# Side-chain swaps in a minibinder against the RecR Toprim domain

The target is the Toprim domain of recombination protein RecR from Moorella thermoacetica.

Target sequence: SCICVVEEARDIIALEKTRQYRGLYHVLQGAISPVDGIGPEQLRVKELLARLHDGKVKEVILATNADVEGESTALYLDKLLKTLGVKVTRLAYGLP

Starting binder sequence: SRRDRRRLRELLALFAAYYIDAWEAMASEDDETWERTLRKLHRLYAALQEYYRKVRDRELKRMARRILRAVRNFIRKAERALREFKRRRARNQ

The two are predicted to dock like this:
Amino acid sequence: SCICVVEEARDIIALEKTRQYRGLYHVLQGAISPVDGIGPEQLRVKELLARLHDGKVKEVILATNADVEGESTALYLDKLLKTLGVKVTRLAYGLP
Amino acid sequence: SRRDRRRLRELLALFAAYYIDAWEAMASEDDETWERTLRKLHRLYAALQEYYRKVRDRELKRMARRILRAVRNFIRKAERALREFKRRRARNQ
């Protein structure tokens, strides 16, 4: 199966409109921001890892926004998840 | 100036890169990378202090001060976490 990671719940609506993805979503409820002191511990990253623990998810699609915060979040998750045997894909869509 | 604005963006980009590196190192308990990244953050802090001292544009100076505070706070956080990790490891031996 596949999980698509978004920053906010409303991003699901935008992705559904594109018709590019049908599957499970994971909502982080934010994005990494160094200047604002928002790190991964303030996002639902542990919950994402728990969903991946049993190995049933084969691909994670990173659909965070195409801005500095969204790209930082995607970079962090890519580095974190690549050791788990899960295919990680970065989806570029224009939600600036 | 345009040069001053470009330099501040470059420093902020370095902060963002080191921030991600540090969080990844903390998550993977890679204390060598953690310590190396902290050294980079300290050098970045010094560079930002120099920028802050020289820049005359009031808005850029205010932005630089905000970034300086964020870097300092993160350095403290990352150093505390490193000390706690090392204490945990020592207890488990």

Every structure and binding outcome here is predicted by computation rather than measured.

(1) The A27K variant is predicted to underperform the starting design by a wide margin. A27, on the binder's first helix, only grazes target Y76, and with lysine there the binder cannot be placed reliably on the target. A long, charged side chain may be hard to accommodate so close to the aromatic ring. The starting design remains the best design so far.

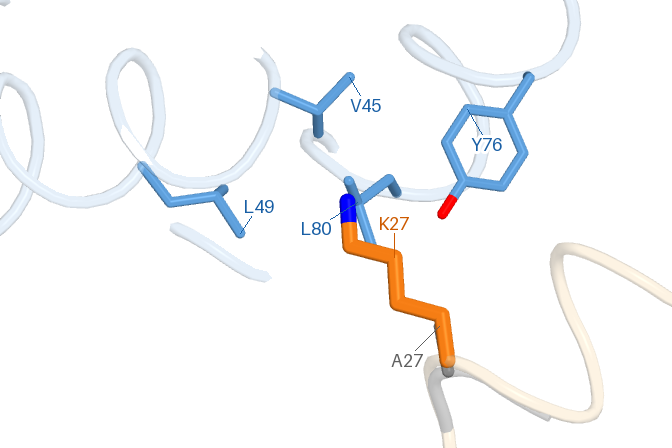
A27K laid onto the earlier design's pose near target Y76 and L80, with the old side chain in gray, the new one in orange and target residues in blue. Throughout, dashed lines are the polar contacts of just the one model drawn; a bond that most other predictions lack is treated as absent in the text.

(2) With the Y19Q swap, the predicted interaction suffers badly. Y19, also on the binder's first helix, lies against target I32, P34, I38 and G39 and hydrogen-bonds to the backbone of I38 and G39. The variant has no dependable binding mode. Glutamine can form hydrogen bonds, but it probably cannot replace the broad ring that fits this largely loop-built surface. Y19 stays.

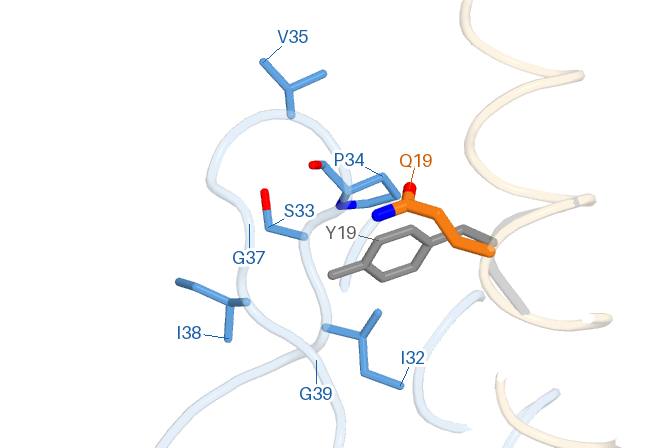
Y19Q overlaid on the earlier pose, with target I32, P34, I38 and G39.

(3) The W23N variant is expected to come out far behind the best design so far. W23, a helical turn beyond Y19 in the binder, rests against target G39, P40, E41 and Y76. With asparagine, no convincing complex emerges. The likely reason is that a small polar amide cannot cover the proline and tyrosine surfaces that the large indole ring spans. W23 is kept.

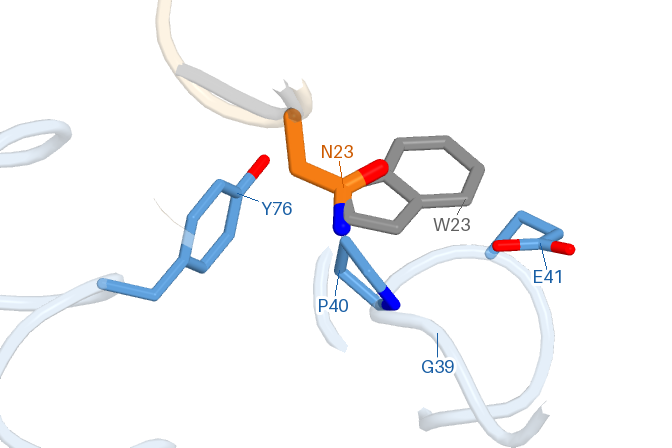
W23N overlaid on the earlier pose, with target G39, P40, E41 and Y76.

(4) Swapping in Y19S, D21G, E24D and R66K together leaves a much weaker predicted binder. Beforehand, binder Y19 holds the target loop around I38, binder D21 forms a salt bridge with target K79, and binder E24 leans on the same lysine. R66, on the binder's third helix, touches target V35 and pairs with target D36. The variant's placement is uncertain. Losing a ring, removing a charge and shortening charged side chains could all contribute, so no single swap can be blamed, and none is kept.

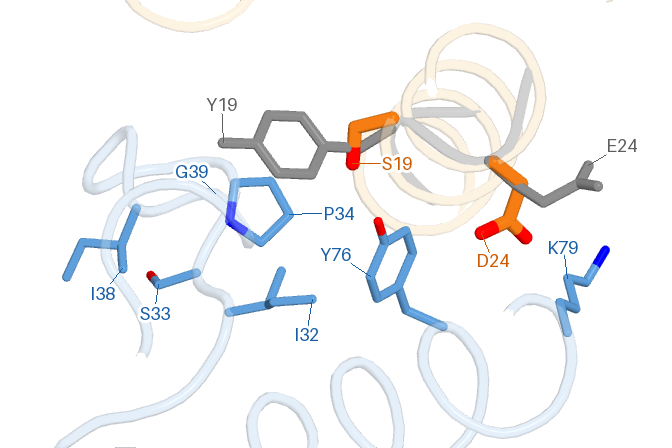
Y19S and E24D overlaid on the earlier pose, with target I32, P34, I38, Y76 and K79.

(5) Set against the best design so far, M63R greatly underperforms in the prediction. M63, on the binder's third helix, has no consistent contact with the target, yet the arginine variant finds no reliable position. The contacts do not explain this result. One possibility is that methionine supports the binder's own fold in a way a charged residue cannot. M63 stays.

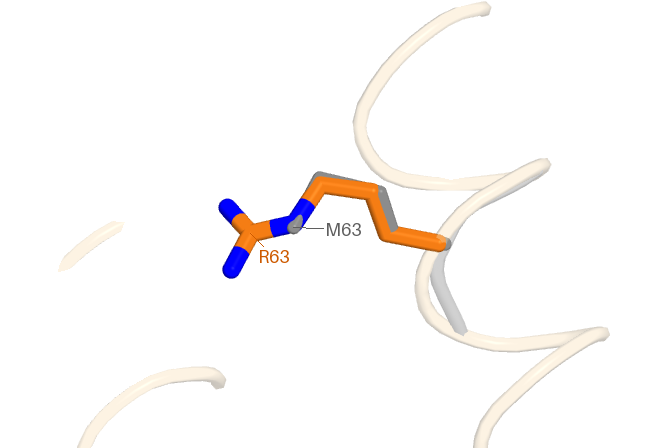
M63R overlaid on the earlier pose, with no target residue near enough to draw.

(6) The modelled interaction between the target and the A70I variant suffers severely. A70, on the binder's third helix, sits against target V35, and isoleucine leaves the complex poorly defined. A larger hydrophobic group helps only where there is room for it. Here the methyl group may already fill the space, so that a branched side chain would push the helix away. A70 is retained.

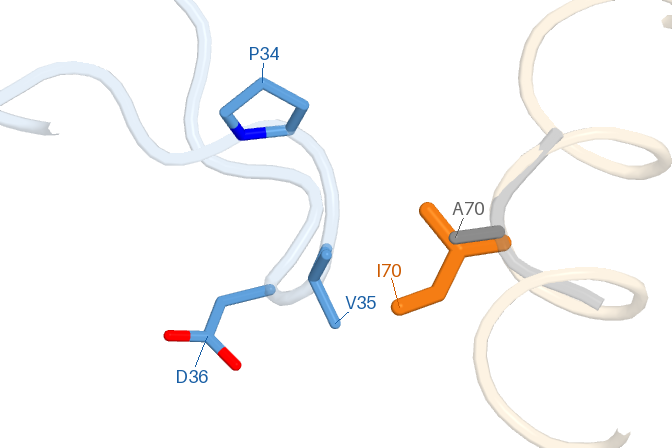
A70I overlaid on the earlier pose, with target P34, V35 and D36.

(7) Y19G is predicted to finish far behind the best design so far. Glycine removes both the binder's ring, which meets target I32, P34, I38 and G39, and the hydroxyl that can bond to the target backbone. No trustworthy arrangement is found. The missing side chain is the simplest explanation, although glycine's flexibility may also loosen the helix. The swap is dropped.

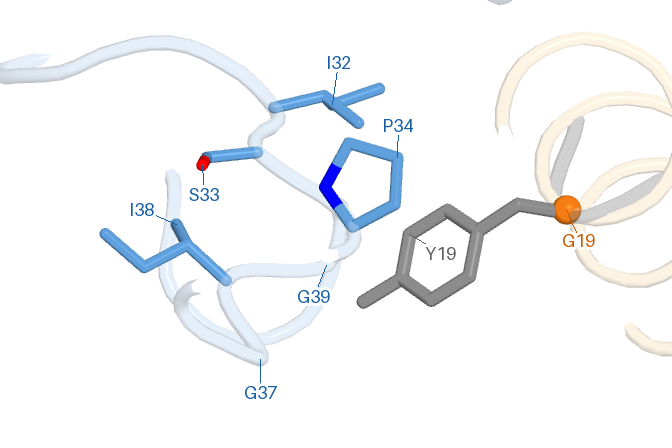
Y19G overlaid on the earlier pose, with target I32, P34, I38 and G39.

(8) Introducing F15I, W23V, E24W and A27Y is expected to make the design a far weaker binder. All four lie on the binder's first helix, where F15 meets target P34, W23 covers the patch around target P40 and Y76, E24 touches target K79, and A27 brushes target Y76. The variant cannot be docked with confidence. It removes aromatic rings from established contacts and adds others where they may not fit, but these effects cannot be separated. The set is discarded.

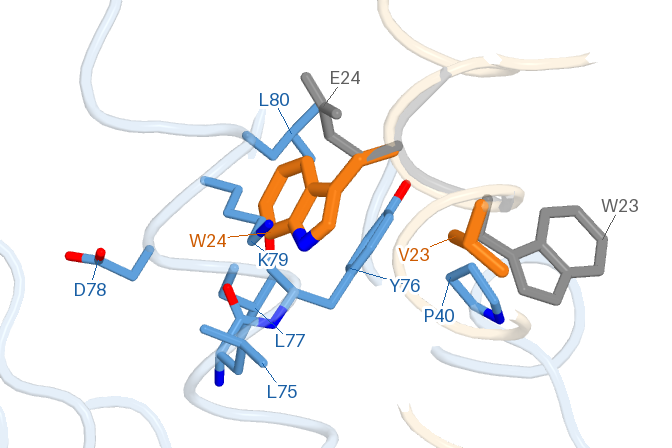
W23V and E24W overlaid on the earlier pose, with target P40, L75, Y76, K79 and L80.

(9) The Y19I variant is computed to fall far short of the best design so far. Tyrosine's packing and backbone hydrogen bonds around target I38 and G39 give way to an uncertain binding mode. Isoleucine is hydrophobic, but it is shorter, branched and without a polar tip, which suggests that hydrophobicity alone is not enough at binder position 19. Tyrosine stays.

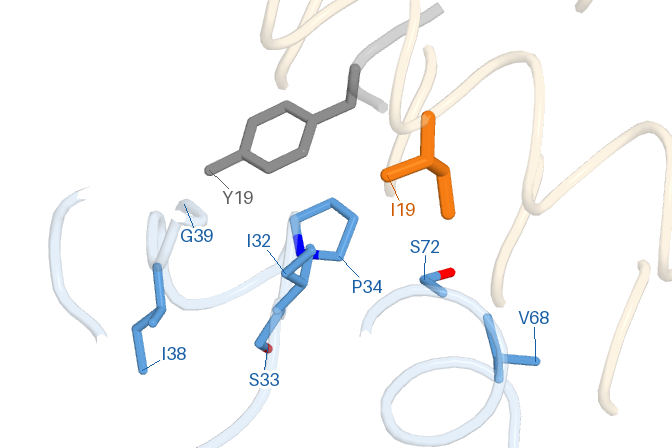
Y19I with target I32, P34, I38, G39, V68 and S72.

(10) When Y19V, W23I, A27Y and A70Q are combined, the predicted interaction suffers heavily. The binder loses the rings that meet target I32, P34, P40 and Y76, while its alanines beside target Y76 and V35 become much bulkier. No reliable complex results. This agrees with the earlier single swaps at these positions, though it does not show which change matters most. The starting design still stands.

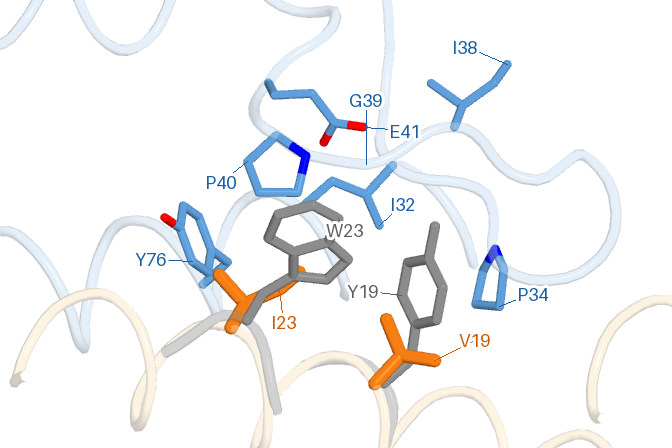
Y19V and W23I overlaid on the earlier pose, with target I32, P34, I38, P40 and Y76.

(11) The S28L variant is expected to come out ahead of the best design so far. S28, on the binder's first helix, makes no lasting contact with the target, whereas leucine reaches target T83. The longer nonpolar side chain plausibly adds packing against the threonine's methyl group, and leucine also suits a helix better than serine does. S28L is carried forward.

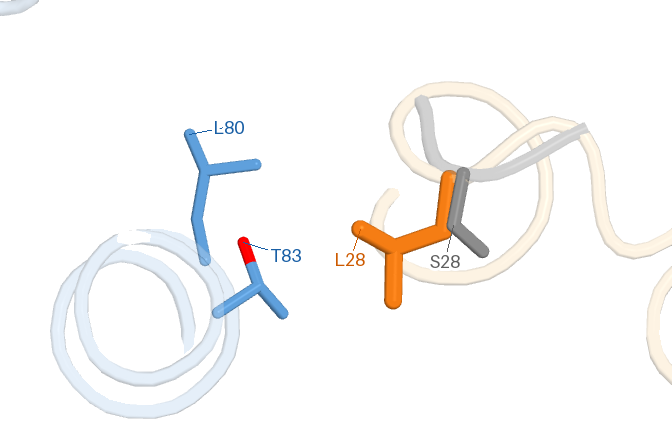
S28L with target L80 and T83.

(12) Swapping W23N into the design that now carries L28 leaves a far weaker predicted binder. As before, the tryptophan lies across target G39, P40, E41 and Y76, and the asparagine variant has no well-defined place on the target. The added leucine apparently cannot make up for the missing indole. The binder keeps W23.

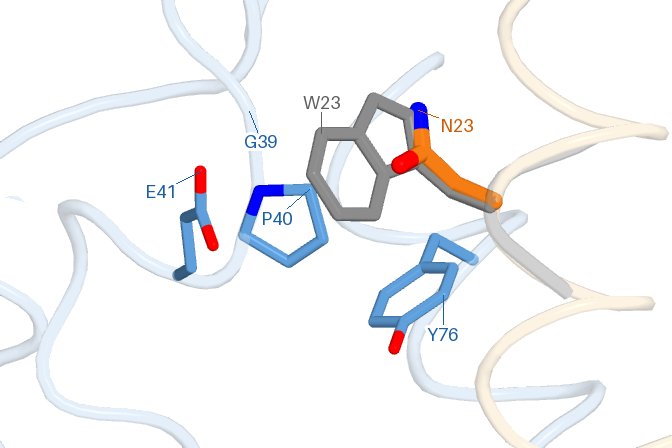
W23N overlaid on the preceding design's pose, with target G39, P40, E41 and Y76.

(13) Compared with the best design so far, Y19F is predicted to underperform by a large margin. Phenylalanine still lies against target I32, P34, I38 and G39, but the hydrogen bonds to the backbone of I38 and G39 disappear. Because the two side chains differ only by a hydroxyl, this comparison points to those bonds as an important part of tyrosine's contribution. Covering polar backbone groups without giving them a partner is generally costly. Y19 is retained.

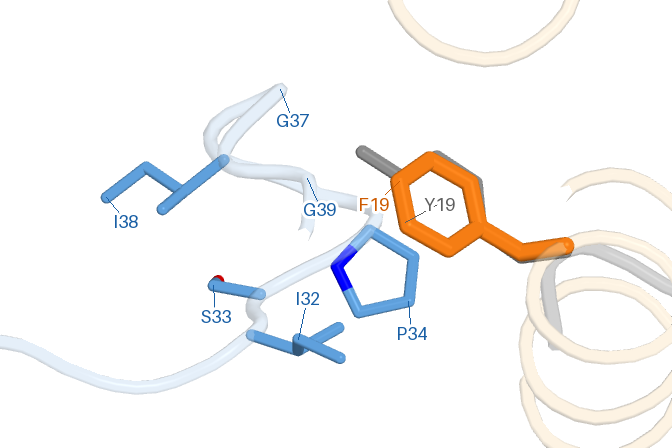
Y19F with target I32, P34, G37, I38 and G39.

(14) The computed interaction with the target suffers greatly in the W23M variant. Tryptophan's contacts with target G39, P40, E41 and Y76 are replaced by no dependable arrangement. Methionine is fairly long and nonpolar, yet like asparagine it is a poor substitute. Together these swaps suggest that the site needs a broad, rigid face as well as hydrophobic character. The binder's W23 stays.

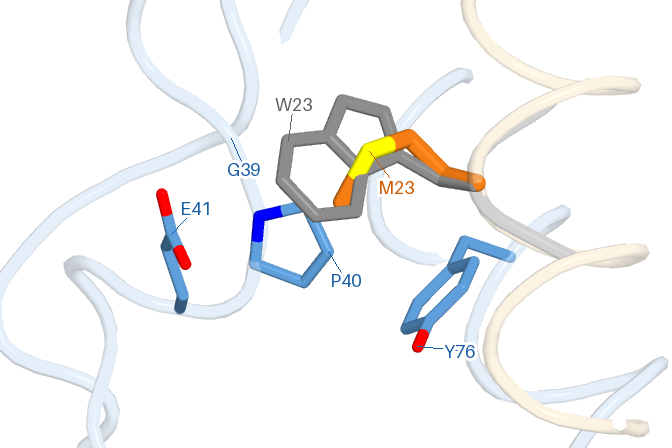
W23M overlaid on the earlier pose, with target G39, P40, E41 and Y76.

(15) E24A is predicted to come out far ahead of the best design so far. In that design, E24 on the binder's first helix touches target K79 and forms a salt bridge with it. Alanine gives up the bridge but nestles against both Y76 and K79 of the target. A small, helix-favoring residue may let the surfaces fit more closely, and an exposed salt bridge often contributes little because water competes for both charges. E24A is carried forward with S28L.

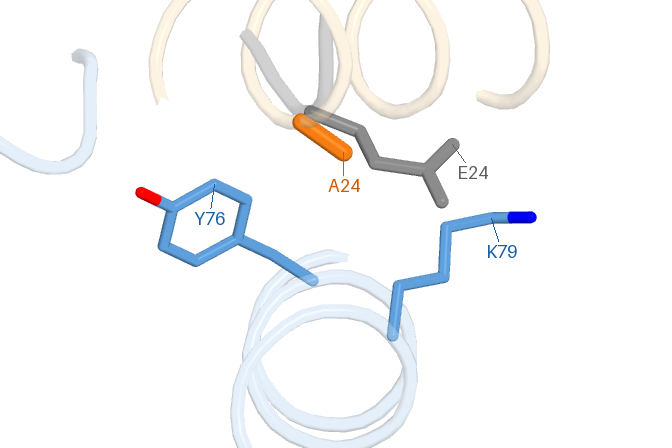
E24A with target Y76 and K79.

(16) Swapping in I20V, D31I, I67A and N73R gives a stronger predicted binder than the best design so far. On the binder's first helix, V20 keeps isoleucine's contacts with target S72, L75, Y76 and K79 but no longer reaches target I32. Position 31, on the second helix, has no steady contact before or after. On the third helix, I67A removes a glancing contact with target V35, while R73 newly skims target V35, D36 and G37. Arginine's charge may suit the nearby aspartate, but the contacts offer no clear explanation and no swap can be credited alone. All four are carried forward.

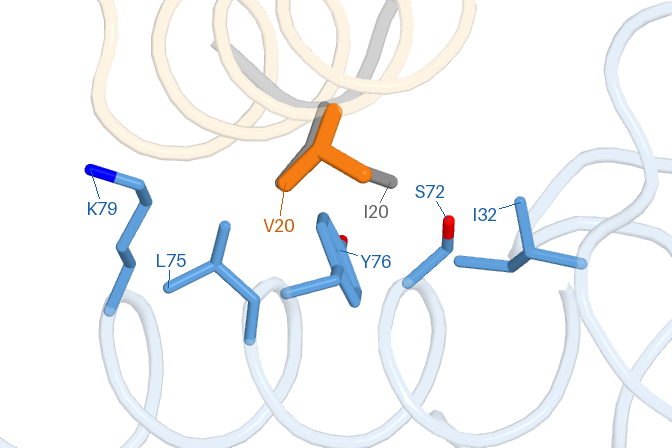
I20V with target I32, S72, L75, Y76 and K79.

(17) The D21P variant underperforms the best design so far in the prediction. D21, on the binder's first helix, forms a salt bridge with target K79. Proline makes no persistent contact, and the neighboring binder residue V20 also loses its contact with that lysine. The cost may come from the missing charge, from proline's tendency to distort a helix, or from both. D21 is kept.

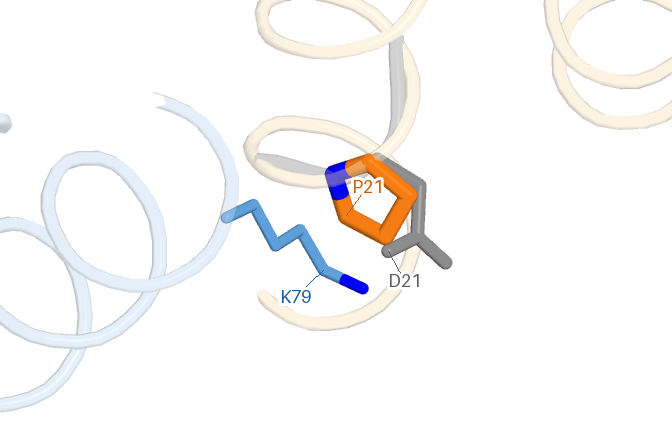
D21P with target K79.

The best design overall is variant 16, which carries I20V, E24A, S28L, D31I, I67A and N73R. It is predicted to bind far better than the starting design, and its interface is modelled with confidence.

Final binder sequence: SRRDRRRLRELLALFAAYYVDAWAAMALEDIETWERTLRKLHRLYAALQEYYRKVRDRELKRMARRALRAVRRFIRKAERALREFKRRRARNQ

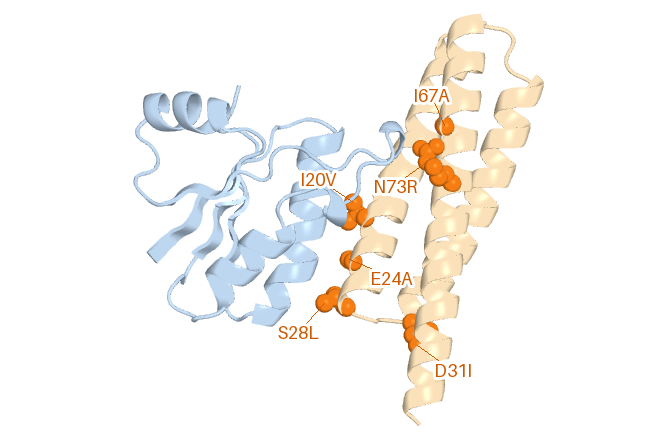
The whole final complex, with the target in pale blue, the binder in pale orange and the side chains that differ from the start as orange spheres.

Against this target, the predictions favor a binder helix that presents two particular aromatic residues. Position 19 calls for tyrosine, whose ring fits target I32, P34, I38 and G39 and whose hydroxyl can bond to the loop backbone, at I38 in the final design. Position 23 calls for tryptophan, spanning target G39, P40, E41 and Y76. Around them, binder F15 covers target P34, a branched nonpolar residue at binder position 20 meets the target helix from S72 to K79, and binder D21 pairs with target K79. From the third helix, R66 rests on target V35 and pairs with target D36.

Small side chains are favored where the surfaces appear to approach closely: alanine at binder position 24 against target Y76 and K79, at 27 near target Y76, and at 70 against target V35. Leucine is preferred to serine at binder position 28, although its contact with target T83 is not among the steady ones in the final model. The predictions argue against replacing the binder's Y19 or W23, even with other hydrophobic residues, and against lysine at 27, arginine at 63, added bulk at 70 or proline at 21 in the main binding helix.